Scientist: The target is the ferric aerobactin reductase IutB from Vibrio vulnificus: MSGHSFFEHLFEHSQHVTPYLHGAIKPRPERCAEHGFIHIEHASSDHIRALYESLKLAHPEAGAAYWLTRTWTLLCWQPLYVAFIAIYSCQGLPKLSSMGQHVQPRFVSGYQFDDDEYRQGSEQELIAHAGKELCALFDYFRQEMSLWTRIRPGFTQHLFADGVFGCLVKLSQFYPTLSGDYFLEQARLWLAACQLPEKLIQSLRYDETSRQLSLVRTSCCLVYKCQGRELCRDCPRHPDNKRE

The starting design is a 70-residue minibinder: SRLKELEAELEALREKMGFSFFGDDEELFEDPDDEIMKEFRRKNRKLKEAFEKTKKEYIEEVRKEEREKQ

Predicted complex (target, then binder):
């Protein structure tokens, strides 16, 4: 499959996921600041801080833990979604660490790549590469945020695992004919690829009766702190998820 | 077999839906008045309902075959 064909499929499938996940191949802007653009080769700290401050302005009642967690989640969602769509739907992998993203108040929407280069390989090989590239990109986000706030690797490590497993749960709902053993093995491959502790697989549960994979996050998304919002279904604080 | 018929129906529905099931994340896309997301959900509602119905039938058929083997 040519690079043009791969990226045409990736961009088409992305829009089927959500209208906010739209991609393009085009050269990077010369100046990140002019376009609210985040890229690993740029200094993006000011754009990321502006995103954080816009959340604080919109949800002053929610507190700093929410603003920080939400900022991180918004930076990570497109790389995670694109990784899963590319691997499981398009049987390929773009250069995830080189993904550019567009920032707007309270949201991150739109991604781009500089060229049509992509990887082919087995599912396991693509997962290994994706994990390495996501590690590089997410560590870059943490480093840029650390210039203006305290943000620890442990905090981001747990959110990273929750994000990967959240995507895996969504994938499993789309493929009920695949076994629980398949999805638990995929989870192990992703943990290894992302250099995350093997013990985190305990966040996932597969119910043979319902044939459902489910997640109880290691960290609460804190969305419930916003006015009018409730606990997320996968939140460790949700009554249905408390261990007895 | 009935199980294979249900598998084929799920595949056909999946091809029509794309990955739309993947993007219906209320915590990530949380503005209920967002007209873009309202239209997206409206366009996918019938396919999603059909997929969930067929998925329930598939799971029940798998459990029925497992009971018959016991």
């Amino acid at each position: 499959m040519s690079g043009h064909s791969f990226f045409e499929h990736l961009f088409e499938h992305s829009q089927h996921v959500t209208p906010y996940l739209h991609g393009a191949i085009k050269p990077r802007p010369e100046r990140c600041a002019e376009h609210g653009f985040i890229h690993i080769e740029h200094a993006s700290s000011d754009h990321i801080r502006a995103l954080y401050e816009s959340l604080k302005l919109a949800h002053p009642e929610a507190g700093a833990a929410y603003w920080l967690t939400r900022t991180w989640t918004l930076l990570c969602w497109q790389p995670l979604y694109v990784a899963f769509i590319a691997i499981y739907s398009c049987q390929g992998l773009p250069k995830l660490s080189s993904m550019g993203q567009h920032v707007q108040p309270r949201f991150v929407s739109g991604y781009q790549f500089d060229d049509d280069e992509y990887r082919q390989g087995s599912e396991q090989e693509l997962i290994a590469h994706a994990g390495k590239e996501l590690c590089a990109l997410f560590d870059y986000f943490r480093q840029e945020m650390s210039l203006w706030t305290r943000i620890r690797p442990g905090f981001t490590q747990h959110l990273f695992a929750d994000g990967v497993f959240g995507c895996l749960v969504k994938l499993s709902q789309f493929y009920p004919t695949l076994s629980g053993d398949y999805f638990l093995e995929q989870a192990r491959l992703w943990l290894a690829a992302c250099q995350l502790p093997e013990k985190l697989i305990q966040s996932l549960r597969y119910d043979e009766t319902s044939r459902q994979l489910s997640l109880v996050r290691t960290s609460c998304c804190l969305v419930y702190k916003c006015q009018g919002r409730e606990l997320c279904r996968d939140c460790p604080r949700h009554p249905d998820n408390k261990r007895e | 077999s009935r199980l294979k018929e249900l598998e084929a129906e799920l595949e056909a529905l999946r091809e029509k839906m794309g990955f739309s099931f993947f993007g219906d994340d209320e915590e990530l896309f949380e503005d209920p008045d967002d007209e873009i997301m309202k239209e997206f959900r409206r366009k996918n509602r019938k396919l999603k309902e059909a997929f969930e119905k067929t998925k329930k039938e598939y799971i029940e058929e798998v459990r029925k075959e497992e009971r018959e083997k016991q």

Where does it sit?

Colleague: Binder F19 and F22 lie in a hydrophobic patch that includes target V17, Y81, I85, L171 and F174. Binder L28 and F29 meet target W77, while the binder's last helix runs from target P19 past P176 to R211. These structures and binding effects are model predictions, so experiments might disagree.

Scientist: With that as the baseline, is there any binding penalty from F21L with R63A?

Colleague: None is predicted, and no bonus either, so the baseline stays. Leucine keeps the phenylalanine's contact with target F174, while alanine gives up a hydrogen bond to the target's T209 backbone.

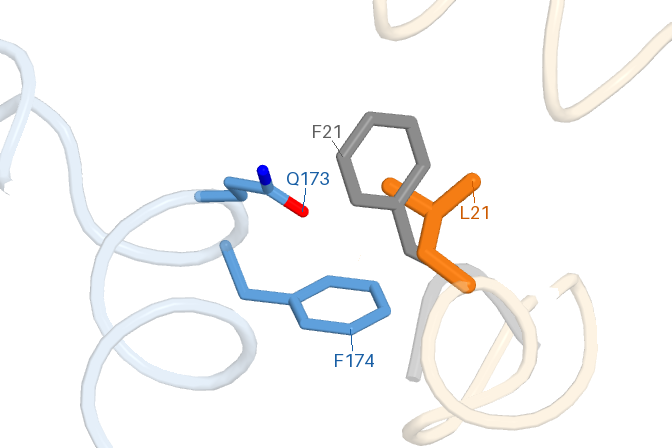
F21L beside target Q173 and F174, with the old side chain gray, the new one orange and target residues blue. Here and below, any dashes link polar atoms that lie close in one sampled model; only those that persist from model to model count as bonds in the text.

Scientist: What happens to affinity with F22M?

Colleague: Predicted affinity holds steady, and F22 stays. Methionine still touches target Y81, C167 and K170 but loses V17, F84 and L171. Its backbone gains a hydrogen bond to Y81, which may offset the lost ring.

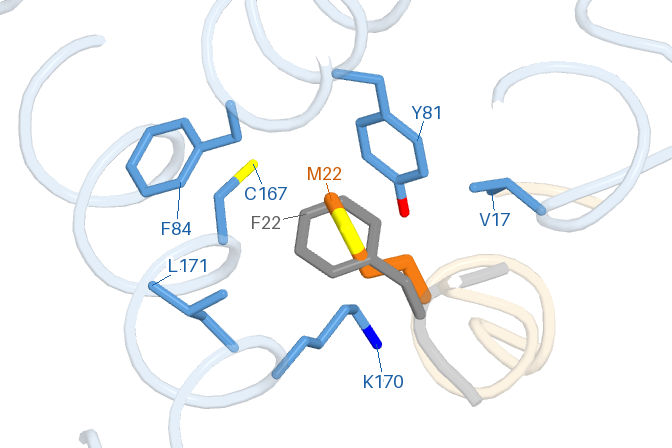
F22M among target Y81, F84, C167 and K170.

Scientist: True or false: R14Q with F40W weakens binding.

Colleague: False, modelled binding is slightly stronger, and this becomes the baseline. In the first helix, glutamine preserves arginine's hydrogen bond to the target's F174 backbone, so that bond seems not to need a charge. Tryptophan, in the last helix, keeps target V17 and P19 but leaves H16 and T18. Either mutation could be responsible.

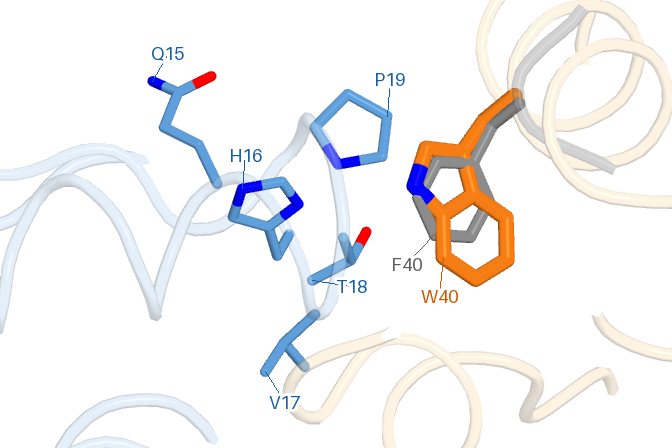
F40W against target residues Q15 through P19.

Scientist: Any penalty from F29T with D34W?

Colleague: Neither penalty nor bonus is predicted, and both are dropped. The smaller threonine keeps target Y20 and F107 but loses T18 and W77. Tryptophan in the loop forfeits aspartate's hydrogen bond to Y20. New backbone hydrogen bonds from binder M17 to target H13 and H16 may compensate.

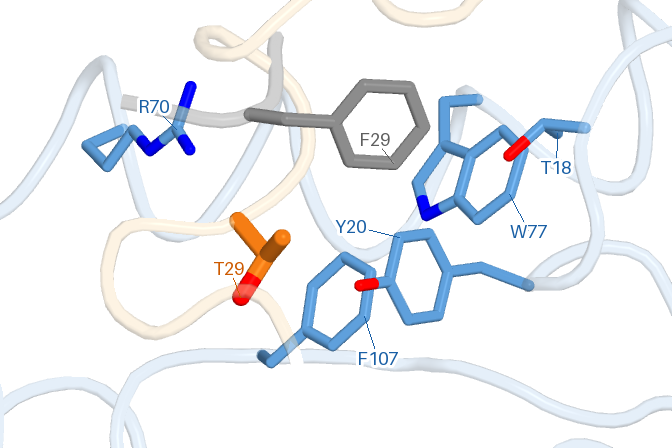
F29T near target T18, Y20, W77 and F107.

Scientist: How does affinity respond to I36P?

Colleague: It falls slightly in the prediction, so the baseline stands. Isoleucine in the last helix touches target P19 and Y20, whereas proline reaches only P19, which may account for the dip.

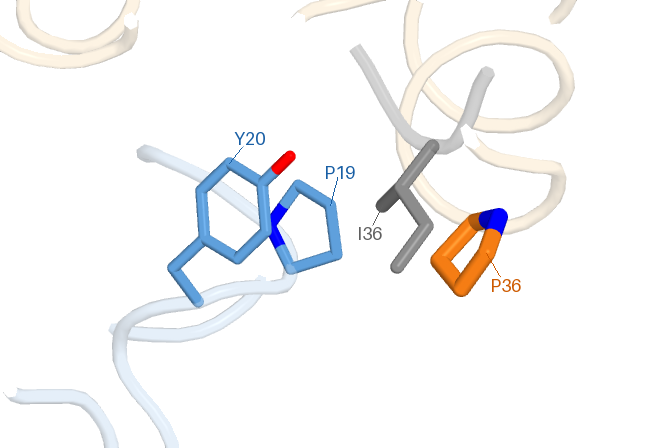
I36P beside target P19 and Y20.

Scientist: True or false: R63A alone makes a weaker binder.

Colleague: False, it is predicted to bind more strongly, and A63 is carried forward. Arginine rests against target T209, while alanine has no lasting contact. Binder K55 gains a hydrogen bond to target Q212, so the benefit may be indirect. The earlier neutral result came with F21L and a different baseline.

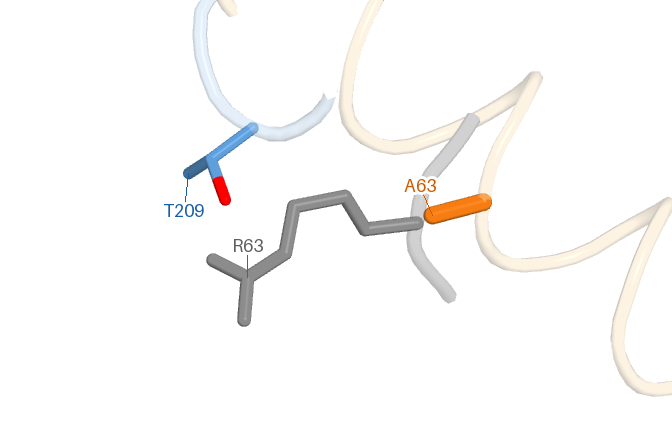
R63A near target T209.

Scientist: Is there a binding cost to F19V with W40L?

Colleague: Yes, a predicted cost, and neither is kept. From its loop, binder F19 reaches target I85, Y88, S89, L171, F174 and Y175. Valine retains only I85 of these and touches H13 and V17. Leucine trades target V17 and P19 for T18. Both side chains shrink and probably bury less hydrophobic surface, though their effects can't be separated.

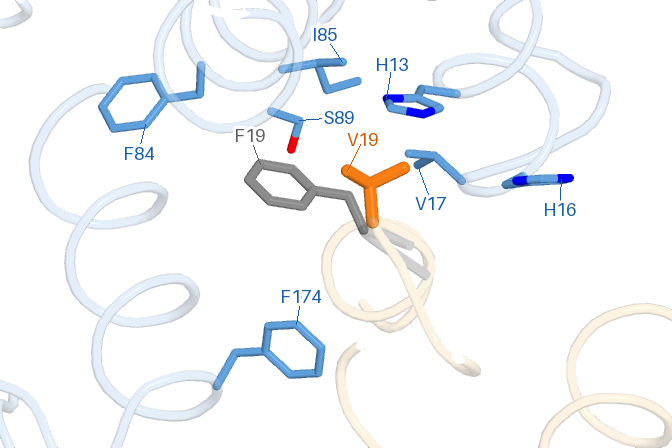
F19V among target H13, V17, I85, S89 and F174.

Scientist: What happens to affinity with F21I, L28I, E30G and K38R together?

Colleague: Computed affinity holds steady, and so does the baseline. I21 keeps target Q173 and F174, I28 keeps target R70, W77 and Y81, and position 38 makes no stable contact either way. Glycine loses glutamate's salt bridges to target R70 and R229, but binder E26 and E27 form bridges to R229 and R217, perhaps balancing that.

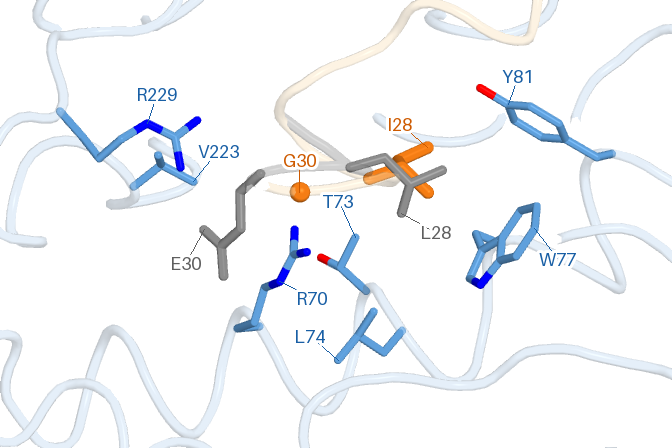
L28I and E30G near target R70, W77, Y81 and R229.

Scientist: True or false: S20A weakens binding.

Colleague: False; predicted binding barely shifts, and the design is set aside. Serine and alanine both only graze target H16 and V17 from the second helix, suggesting the hydroxyl contributes little.

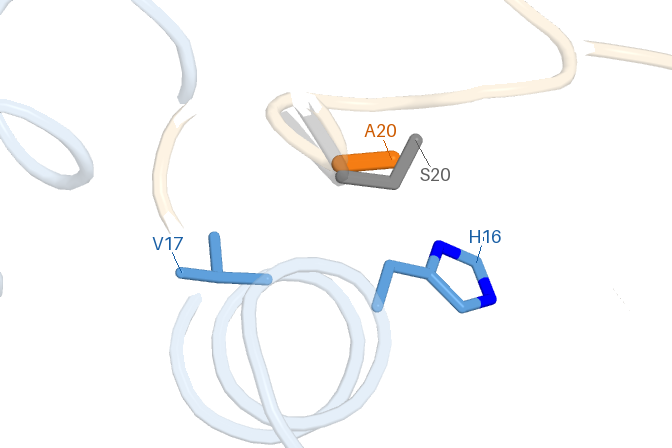
S20A beside target H16 and V17.

Scientist: Any penalty from combining S20A, E30G, P32L and I36P?

Colleague: None; it's a slight predicted bonus, and all four enter the baseline. Loop residue P32 has no consistent partner, but leucine reaches the aromatic rings of target Y20 and F107. Binder E26 and E27 again gain salt bridges as E30's disappear, A20 stays peripheral, and P36 misses Y20. Leucine's hydrophobic contact is a plausible cause, but it isn't tested alone.

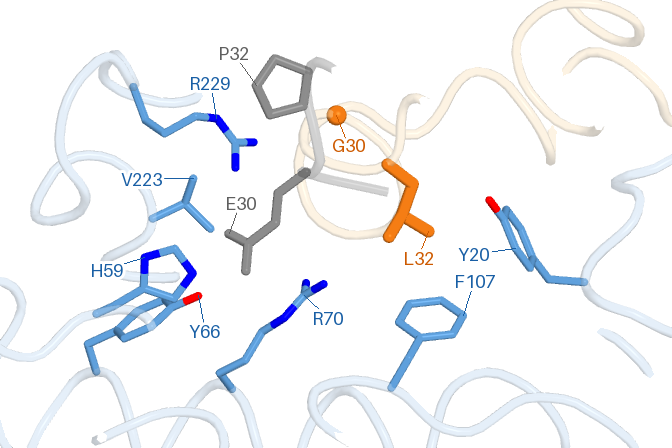
E30G and P32L with target Y20, R70, F107 and R229.

Scientist: What does F21I with L28I do to affinity here?

Colleague: Predicted affinity rises, making this the baseline. I21 adds target Q173 to its F174 contact. I28 keeps the backbone hydrogen bond to target R70 and adds F107 to W77 and Y81, so its branching may suit that aromatic cluster. Both mutations appeared in an earlier neutral design, so their value seems to depend on the surrounding sequence.

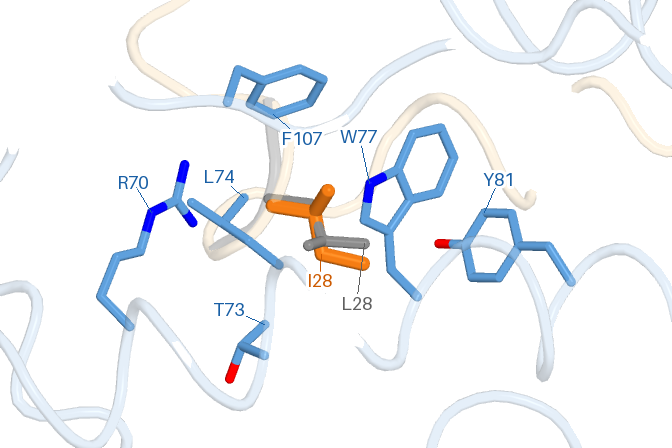
L28I among target R70, W77, Y81 and F107.

Scientist: True or false: Q14W, I21L, E26D and Y58M together weaken binding.

Colleague: True, the prediction is weaker, and none is kept. Tryptophan stays against target F174 and Y175 but loses glutamine's hydrogen bond to the F174 backbone. Methionine keeps target P176 but loses T177. L21 and D26 preserve their contacts, so positions 14 and 58 are the likelier suspects.

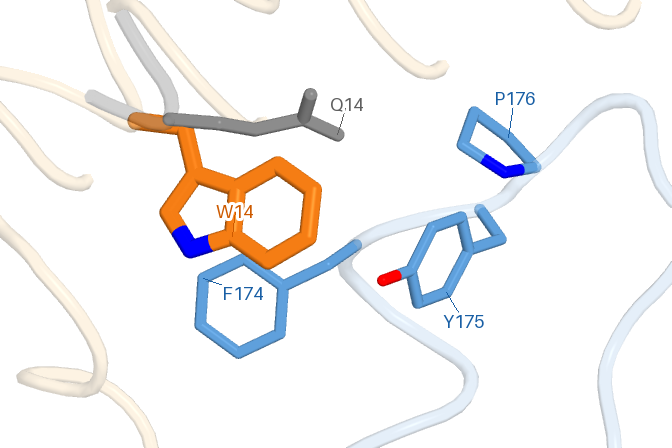
Q14W beside target F174, Y175 and P176.

Scientist: Any penalty from I21L by itself?

Colleague: None is computed, nor any bonus, so I21 stays. Both isomers touch target Q173 and F174. That suggests the preceding loss involves the other mutations.

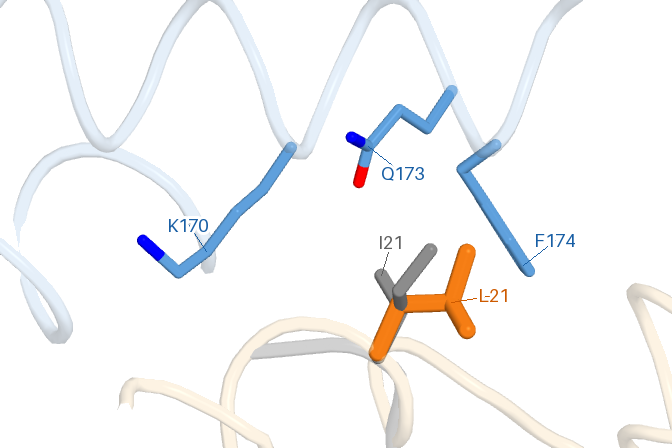
I21L near target K170, Q173 and F174.

Scientist: What happens to affinity when F22Y is introduced?

Colleague: Modelled affinity falls, and F22 remains. Tyrosine gains hydrogen bonds to the backbone of target C167 and L171 but loses F84, and binder D25 loses its salt bridge to target K170. Since nonpolar methionine is tolerated, burying a hydroxyl here may cost more than its bonds repay.

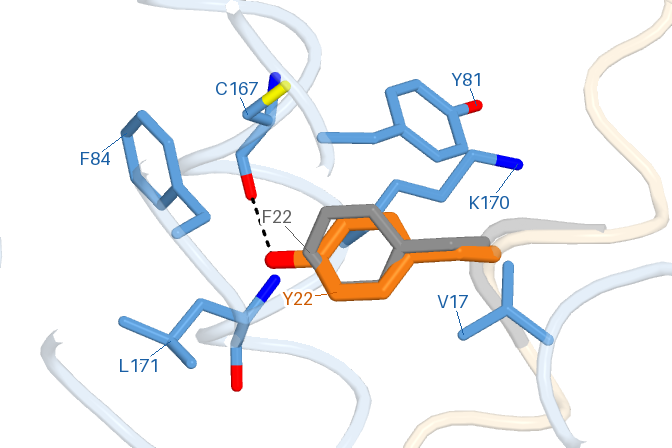
F22Y among target Y81, F84, C167, K170 and L171.

Scientist: True or false: D31E with W40T makes a weaker binder.

Colleague: False; expected binding hardly moves, and the baseline is unchanged. Loop residue D31 only brushes target R70 and R229, whereas the longer glutamate forms a salt bridge with R229 and a hydrogen bond to H59. Threonine keeps target P19 but loses T18 and the hydrogen bonds W40 now makes to the H16 and V17 backbone. Gain and loss may cancel.

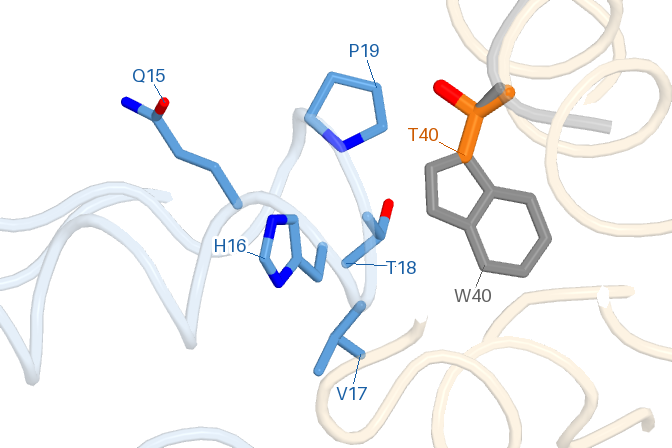
W40T against target residues Q15 through P19.

Scientist: Any penalty from G30W, W40F, F51W and K55D?

Colleague: Yes, a large predicted penalty, so all are discarded. Aspartate loses lysine's hydrogen bonds to target Q212 and the Q173 backbone, and F40 lacks tryptophan's to the target backbone. W30 reaches target H59, V223, C226 and R229, where glycine only skims R229, and W51 adds target Q173. Yet binder Q14 loses its hydrogen bond to target F174, and binder F19 loses contact with it. Added bulk or the charge reversal may unsettle the fit, but no single cause is isolated.

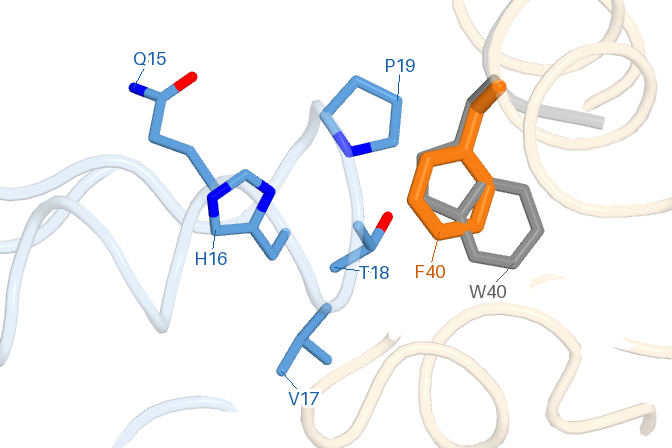
W40F alongside target H16, V17, T18 and P19.

Scientist: How does affinity change with M37W?

Colleague: It holds steady in the prediction, and M37 stays. Either side chain leans on target Y20 from the last helix, and the larger one finds no new partner.

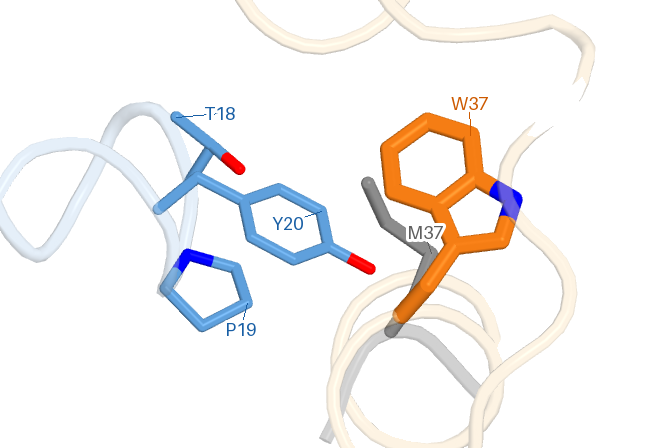
M37W near target T18, P19 and Y20.

Scientist: True or false: E27W weakens binding.

Colleague: True, predicted binding is weaker, so E27 stays. In the third helix, glutamate forms a hydrogen bond with target T73 and a salt bridge with R217. Tryptophan touches both and adds L159, but makes neither polar link. This spot appears to value charge over bulk.

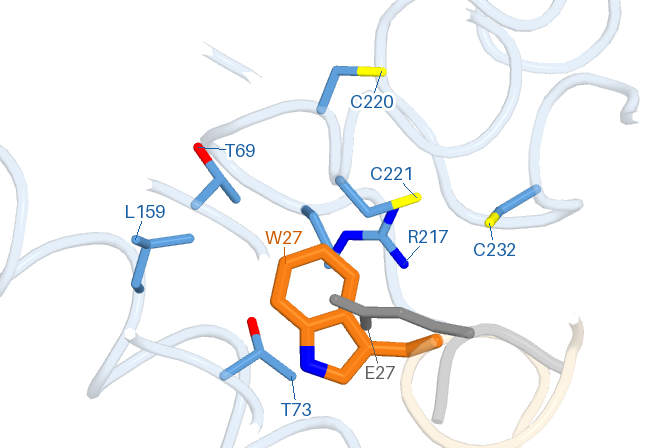
E27W among target T73, L159, R217 and C221.

Scientist: Which design is best overall?

Colleague: The one carrying R14Q, S20A, F21I, L28I, E30G, P32L, I36P, F40W and R63A. Its modelled interface is confident, and it is predicted to bind far better than the start: SRLKELEAELEALQEKMGFAIFGDDEEIFGDLDDEPMKEWRRKNRKLKEAFEKTKKEYIEEVAKEEREKQ

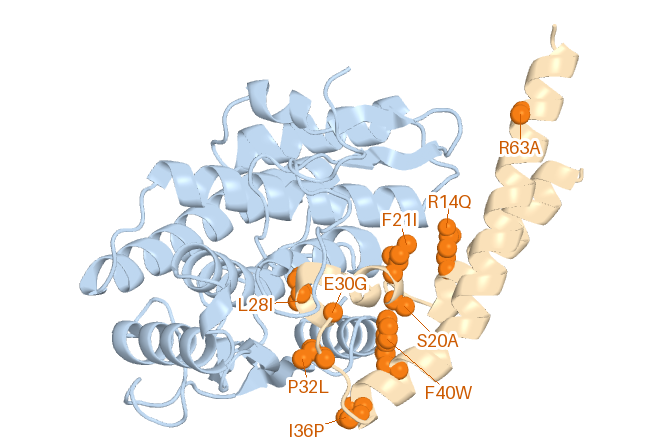
The final complex, with the target pale blue, the binder pale orange and side chains that differ from the start as orange spheres.

Scientist: So what does this target want from a binder?

Colleague: The predictions favor a hydrophobic center, with binder F19 and F22 in the patch around target Y81, I85 and L171, and isoleucine or leucine at 21 against target F174. Binder I28, F29 and L32 cover the aromatic surface of target Y20, W77 and F107, and W40 lies over target V17 and P19.

Around that, they favor acidic binder residues at 25, 26 and 27, facing target K170, R229 and R217, and hydrogen-bond donors at 14 and 55 for the target backbone at F174 and Q173. At binder position 63, alanine is favored over arginine.

They argue against tyrosine at binder position 22 and tryptophan at 27. Less certainly, because the mutations come in groups, they also discourage shrinking F19, reversing the charge at 55, and trading the hydrogen bond at 14 for bulk.